Nanobody mutations against a rubrerythrin domain protein

The target is a rubrerythrin diiron-binding domain-containing protein from Clostridium.

Target sequence: MDNLKAEVRKSFRTEMFAFGLYTVLGKQYKNFKPNFGEHLQEAGKQEHMHGRIFKHFYQKQYNIELKEEKVCIAVGKCVGHMLRPMPLNKKLKMISDNEAKVSVEIEKKIAEGGNKDYIKALKRILPDEIAHSKIYSEAFEAK

Starting nanobody, numbered sequentially along the chain: QVQLQESGGGLVQAGGSLRLSCAASGNSALFNLMGWYRQAPGKEREFVAAIFDNGITAYADSVKGRFTISRDNAKNTVYLQMNSLKPEDTAVYYCASNSRKYWGQGTQVTVSS

Computed backbone of the complex, before any changes:
């Protein structure tokens, strides 16, 4: 119970951070390739939805309000601005590798089972995270 | 749409090694996340390991340090190197893709004491 509570809160924070980060990167790189900026912003919107899914689960399961959504989004935006000097290929590689790490861990958690509503949420989220993991290769390795 | 074919199972003495293979064919967009699972008689299927197409991995705690998952993207093949095998590793091993949406037929691994 306590391990799941902390895990869900961390996941919520991470998703809200990712929304902020993708939002800034999408604006910075809107002209890199056709629709690239929009693709990053759509990935960000999916992360926001994932964060809202974890928030709703947490508040329902534990009857405790999570109030840190705006702060986590702002931190993600701040990091996006601070990373401006880094080449796009390097920062996008880092982001995609982290999304791949999240994807394999989600698969492990789904397979291990547990709380039915949590597992349902993970199953909803996983396809989006797999797609986010491919953003780097689609931009720099696809022919 | 997707076909998965496991191979490499068999009988081995405790402490021994086996290497399982899973050849995948079909739409390569469905092979991004590949995994190995196992099911012993009378038990539920359990997670063993997963690998993403960029090489990022995860392992069940019971196999960490003994099993290694890897992949060859050019051959669309995923491997499970199993070292220091124990009788409790005896099971049918299954390959699966994209969050267990597609499954192979399984390969038997038997570890004798």
């Amino acid at each position: 119970m306590d391990n799941l509570k902390a895990e869900v809160r961390k996941s919520f924070r991470t998703e809200m951070f990712a929304f902020g980060l993708y939002t800034v990167l999408g604006k910075q790189y809107k002209n890199f390739k056709p629709n690239f900026g929009e693709h990053l912003q759509e990935a960000g919107k999916q992360e926001h939805m994932h964060g809202r899914i974890f928030k709703h689960f947490y508040q329902k399961q534990y009857n405790i309000e999570l109030k840190e959504e705006k702060v986590c989004i702002a931190v993600g935006k701040c990091v996006g601005h601070m990373l401006r000097p880094m080449p796009l290929n390097k920062k996008l590689k880092m982001i995609s590798d982290n999304e791949a790490k999240v994807s394999v861990e989600i698969e492990k958690k789904i397979a291990e089972g547990g709380n039915k509503d949590y597992i349902k949420a993970l199953k909803r989220i996983l396809p989006d995270e797999i797609a986010h993991s491919k953003i780097y290769s689609e931009a720099f390795e696809a022919k | 749409q997707v076909q998965l074919q496991e191979s490499g199972g068999g009988l081995v003495q405790a402490g021994g090694s086996l290497r399982l293979s899973c050849a995948a064919s079909g739409n390569s967009a469905l092979f991004n996340l590949m995994g190995w699972y196992r099911q012993a008689p009378g038990k539920e299927r359990e997670f063993v390991a997963a690998i993403f197409d960029n090489g990022i991995t995860a392992y069940a705690d019971s196999v960490k340090g003994r099993f290694t998952i890897s992949r060859d993207n050019a051959k669309n093949t995923v491997y499970l190197q199993m070292n220091s095998l124990k009788p409790e590793d005896t099971a049918v091993y299954y390959c699966a893709s994209n969050s267990r949406k597609y499954w192979g037929q399984g390969t038997q691994v038997t570890v004798s004491s």

All structures and binding effects here are computational predictions, not experimental measurements.

1. What does N32V, in the nanobody's CDR1, do to the starting design? It is predicted to weaken binding, so the starting design remains the parent, the design on which the next step builds. Asn32 rests against target Ile130. Valine might seem a good partner for that nonpolar residue, but the variant cannot be placed reliably on the target, leaving the cause unclear.

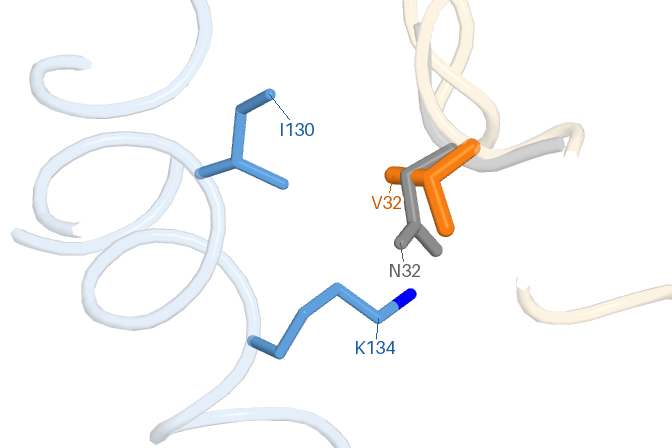
N32V beside target Ile130 and Lys134, with the old side chain gray, the new one orange and target residues blue. Throughout, dashed lines are the polar contacts of just the one model drawn; the description keeps to bonds found in a majority of the models.

2. How does S99L in CDR3 fare? This mutation is expected to reduce affinity and is dropped. Ser99 hydrogen-bonds to target Glu107 and touches Leu126. A leucine side chain cannot make that bond, which may matter, although its own contacts are uncertain.

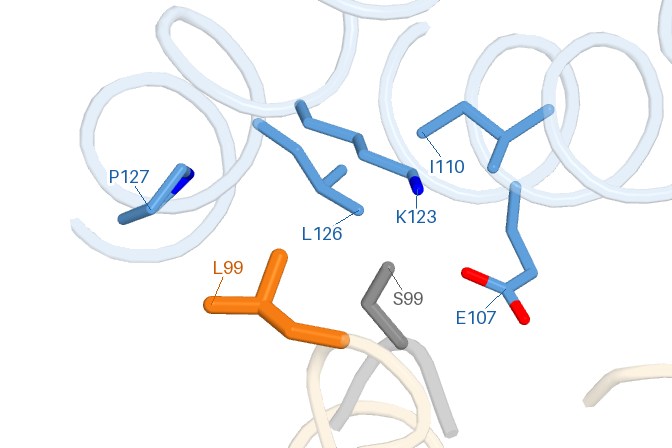
S99L with target Glu107, Ile110, Lys123, Leu126 and Pro127.

3. What follows from T57W+R100I, in CDR2 and CDR3? Binding is predicted to weaken greatly, and the parent stays. Thr57 only grazes target Val104, while Arg100 forms a salt bridge with Glu107, leans on Ile110 and lies near the like-charged Lys123. No dependable complex emerges. Losing the salt bridge is a plausible cost, but the bulky tryptophan could also contribute.

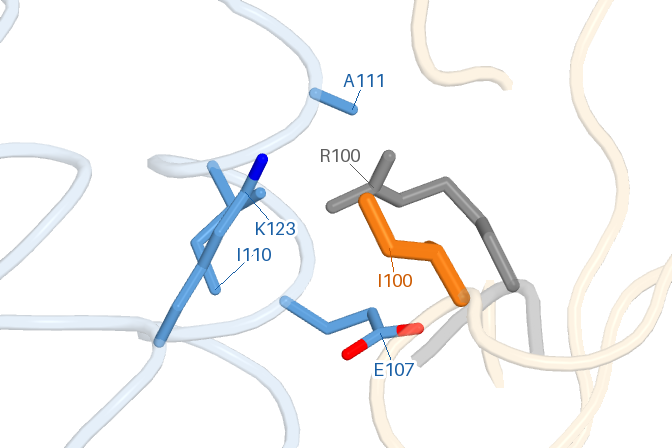
R100I with target Glu107, Ile110, Ala111 and Lys123.

4. What is the effect of I56L in CDR2? It is expected to reduce affinity sharply and is discarded. Ile56 lies against target Ala100 and Lys101. Leucine has the same size but branches differently, so shape may matter here, though the variant's placement is too uncertain to show how.

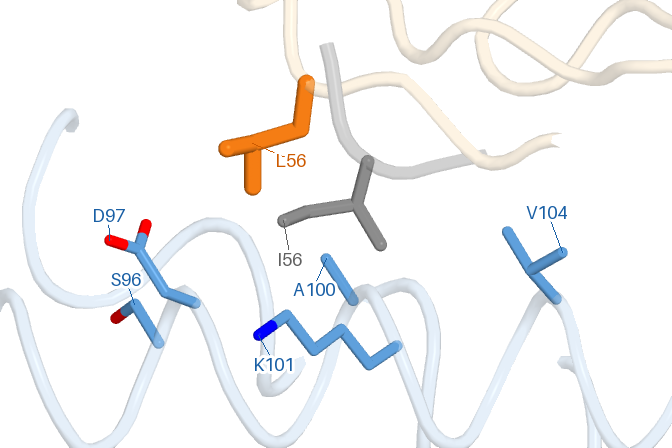
I56L with target Asp97, Ala100, Lys101 and Val104.

5. How does the design respond to F52D+N54L in CDR2? The pair is predicted to weaken binding markedly and is not kept. Phe52 covers target Ala100, Ser103, Ile130, Ser133 and Lys134, and Asn54 hydrogen-bonds to Asp97. The new contacts are unresolved. A charge on a partly nonpolar patch, the loss of a hydrogen-bonding amide, or both could be responsible.

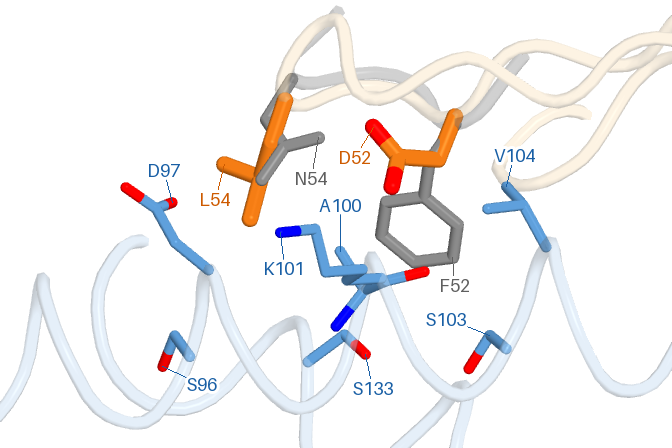
F52D+N54L laid onto the parent's pose, near target Asp97, Ala100, Ser103 and Ser133.

6. What happens with N32Y in CDR1? Expected affinity falls, and the parent is retained. Tyrosine puts a large ring where the small asparagine meets target Ile130. It may be hard to accommodate, but there is no trustworthy bound structure to confirm this.

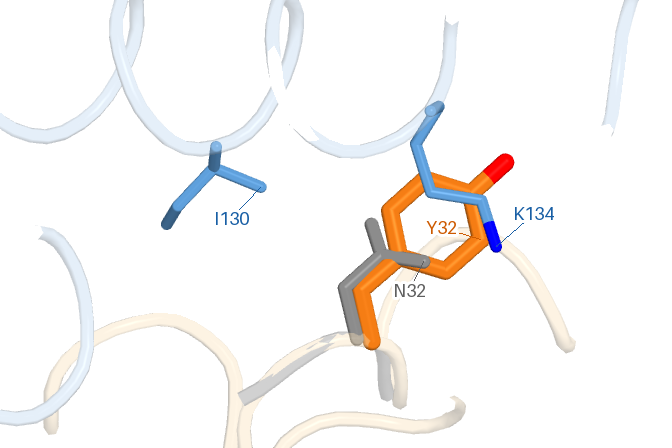
N32Y with target Ile130 and Lys134.

7. How does R100K in CDR3 compare with the parent? It is predicted to weaken binding greatly, so Arg100 stays. Lysine preserves the positive charge, yet the variant finds no convincing position on the target. This suggests that arginine's reach and flat guanidinium group matter for pairing with target Glu107.

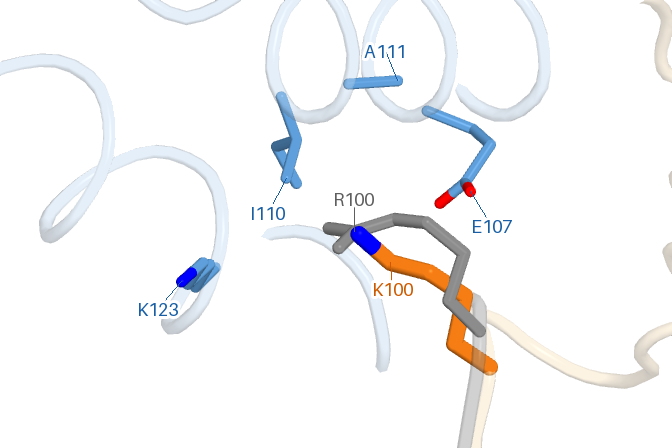
R100K with target Glu107, Ile110, Ala111 and Lys123.

8. What comes of F52Y+S99R, in CDR2 and CDR3? A large reduction in affinity is expected, and both are dropped. Tyrosine adds a hydroxyl to a ring lying against target residues that include Ala100 and Ile130, while arginine replaces the small serine bonded to Glu107. Either could crowd the interface, but the modelled complex is too doubtful to tell.

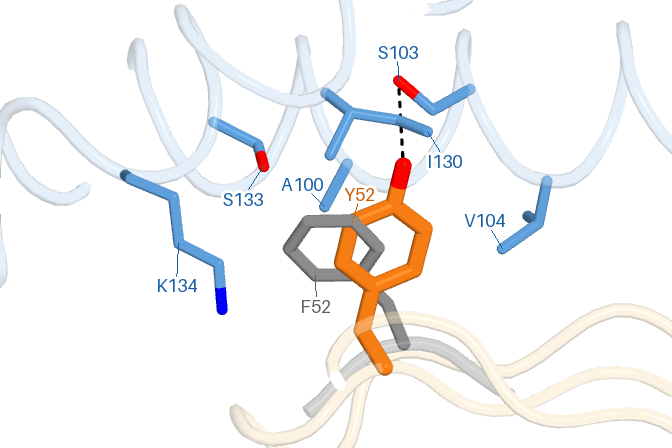
F52Y with target Ala100, Ser103, Ile130, Ser133 and Lys134.

9. What does L33Y+A58H, in CDR1 and CDR2, do? It is predicted to weaken binding substantially and is set aside. Leu33 nestles among target Val104, Glu107, Leu126 and Ile130, and Ala58 also meets Val104. Larger, more polar rings may fit poorly around that valine, although their placement is unreliable and their effects cannot be separated.

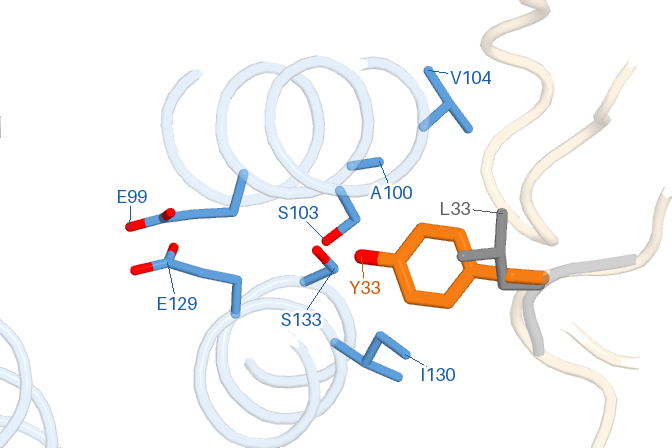
L33Y laid onto the parent's pose, near target Ala100, Ser103, Val104 and Ile130.

10. How does F52V in CDR2 fare? It is expected to enhance affinity, and this variant becomes the parent. Val52 keeps the contact with target Ala100 and adds Val104, giving up Ser103, Ile130, Ser133 and Lys134. Binder Leu33 also loses its packing against Leu126, as does binder Asp53 against Lys134. The contacts alone do not explain the gain; perhaps a compact nonpolar side chain sits more easily against these helices.

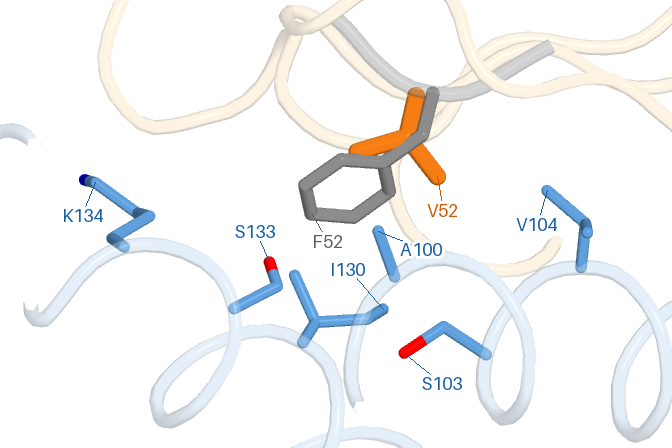
F52V with target Ala100, Ser103, Val104, Ile130, Ser133 and Lys134.

11. What follows from N32I+T57A, in CDR1 and CDR2? Binding is predicted to strengthen greatly, and both mutations join Val52 in the parent. Ile32 touches target Ile130 and Lys134, as Asn32 does just before this step, and Ala57 skims Val104 much like threonine. Binder Asp53 regains its packing against Lys134. Isoleucine may suit Ile130 and the lysine's hydrocarbon stem, but the result for valine in step 1, on an earlier parent, argues against hydrophobicity alone. Neither mutation can be credited separately.

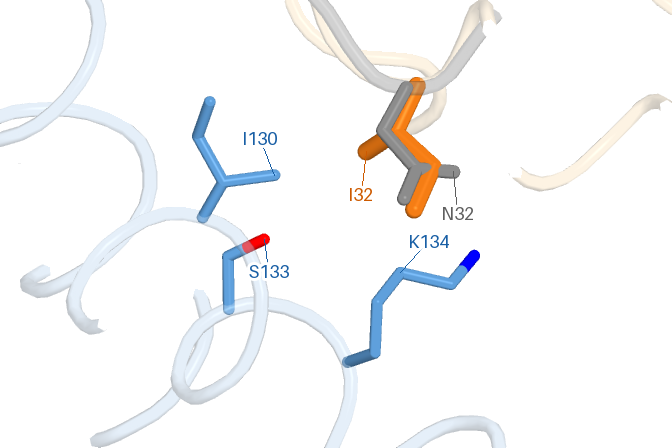
N32I with target Ile130, Ser133 and Lys134.

12. What is the effect of S99E in CDR3? The mutation is expected to enhance affinity and is carried forward. In this parent, Ser99 makes only glancing contact with target Glu107 and Leu126, whereas Glu99 settles against Leu126 and Pro127. Its longer side chain may help, but no salt bridge appears, and the contacts do not explain why it fares differently from leucine in step 2.

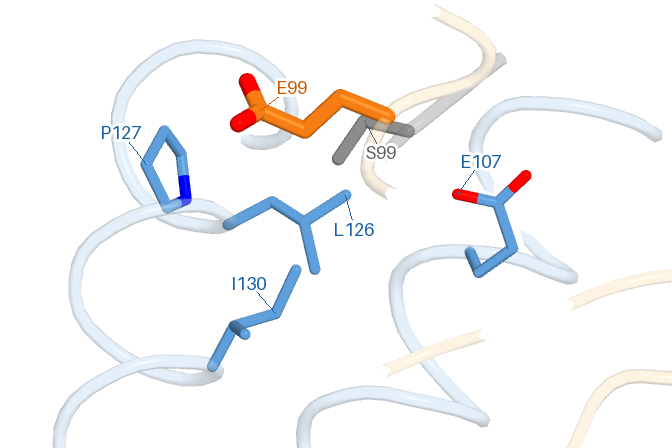
S99E with target Glu107, Leu126, Pro127 and Ile130.

13. How does the design respond to N54G+R100H, in CDR2 and CDR3? Predicted binding weakens sharply, so the parent stands. Gly54 loses asparagine's hydrogen bond to target Asp97 and has no lasting contact. His100 touches and hydrogen-bonds to target Glu107, but the salt bridge is gone. Binder Ala50 also leaves Val104. A mostly neutral histidine is probably a poor substitute for arginine, though glycine may share the blame.

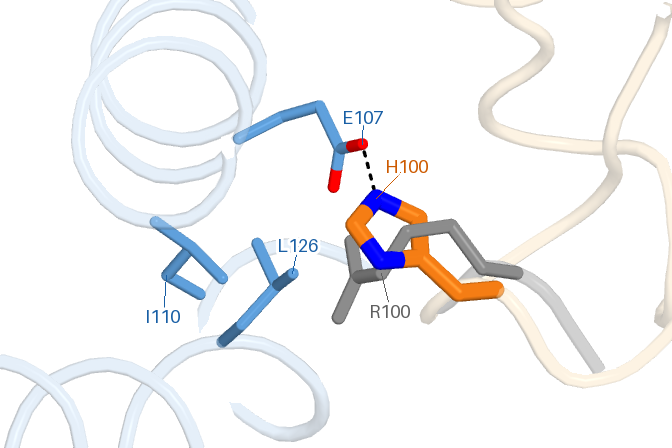
R100H with target Glu107, Ile110 and Leu126.

14. What does I56L do on the current parent? It is expected to reduce affinity and is again rejected. Leu56 meets target Asp97, Ala100 and Lys101, just as Ile56 does. Elsewhere, binder Asn98 gains contact with Ile130 while binder Ala50 loses Val104. Together with step 4, this suggests that isoleucine's branching helps seat CDR2 against the helix.

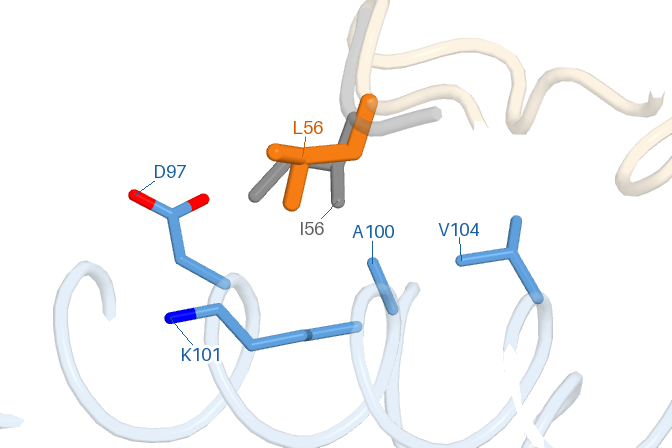
I56L with target Asp97, Ala100, Lys101 and Val104.

15. What comes of E99M+R100K in CDR3? The pair is predicted to weaken binding greatly and is discarded. Met99 loses glutamate's packing against target Leu126 and Pro127 without finding a stable partner. Lys100 merely brushes Glu107, Ile110 and Ala111, with no salt bridge. That agrees with step 7, although methionine's share of the loss is unknown.

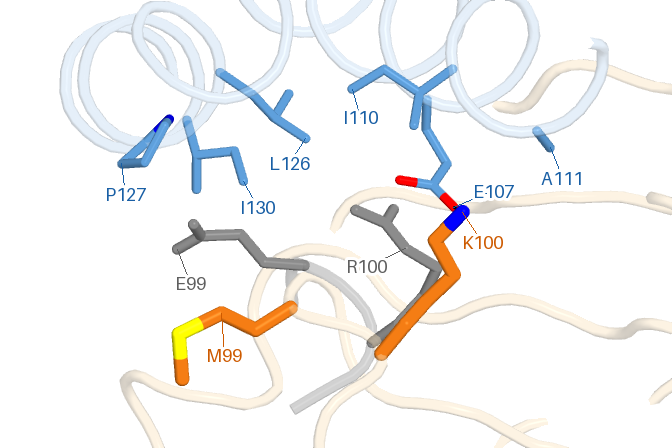
E99M+R100K with target Glu107, Ile110, Ala111, Leu126 and Pro127.

16. How does A58L in CDR2 compare with the parent? Expected affinity is essentially unchanged, and Ala58 stays. Leucine keeps alanine's contact with target Val104 and extends to Glu105 and Lys108, while binder Lys64 no longer lies near the like-charged Lys108. There seems to be room here, but filling it brings no clear benefit.

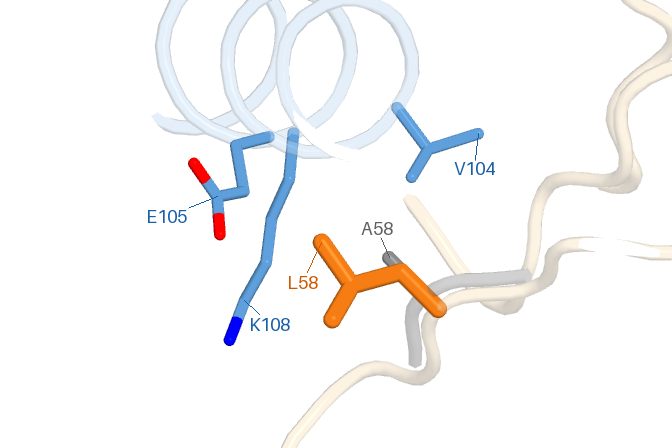
A58L with target Val104, Glu105 and Lys108.

The best design overall is the parent from step 12, carrying N32I+F52V+T57A+S99E. It is predicted to bind far more strongly than the starting nanobody, and its interface is modelled with confidence.

Final sequence: QVQLQESGGGLVQAGGSLRLSCAASGNSALFILMGWYRQAPGKEREFVAAIVDNGIAAYADSVKGRFTISRDNAKNTVYLQMNSLKPEDTAVYYCASNERKYWGQGTQVTVSS

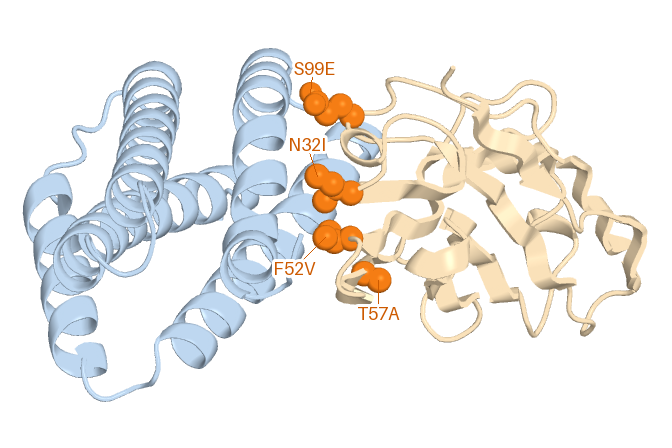
The final complex, with the target pale blue, the binder pale orange and side chains that differ from the start as orange spheres.

Against this target, the predictions favor aliphatic side chains of particular shapes on the helical surface around Ala100, Val104 and Ile130. The binder supplies Ile32, Leu33, Ala50, Val52, Ile56 and Ala58, with leucine tolerated at 58 and Ile32 supported only in combination with Ala57. Nearby, binder Phe47 covers target Lys108 and Ala111, and binder Glu99 reaches Leu126 and Pro127.

Among polar contacts, the predictions most clearly favor arginine at binder position 100, paired with target Glu107. The model also retains hydrogen bonds from binder Tyr37 to Glu107, Asn54 to Asp97 and Tyr59 to Lys108, the last through backbone, plus salt bridges from binder Asp53 to Lys134 and Asp61 to Lys108. No step tests these individually.

The predictions argue against replacing Arg100, even with lysine, and against leucine at 56. On the starting design they also disfavor valine or tyrosine at 32 and leucine at 99. Polar residues at 52, rings at 33, 57 or 58, arginine or methionine at 99, and removal of Asn54 deserve caution, though that evidence comes only from paired mutations.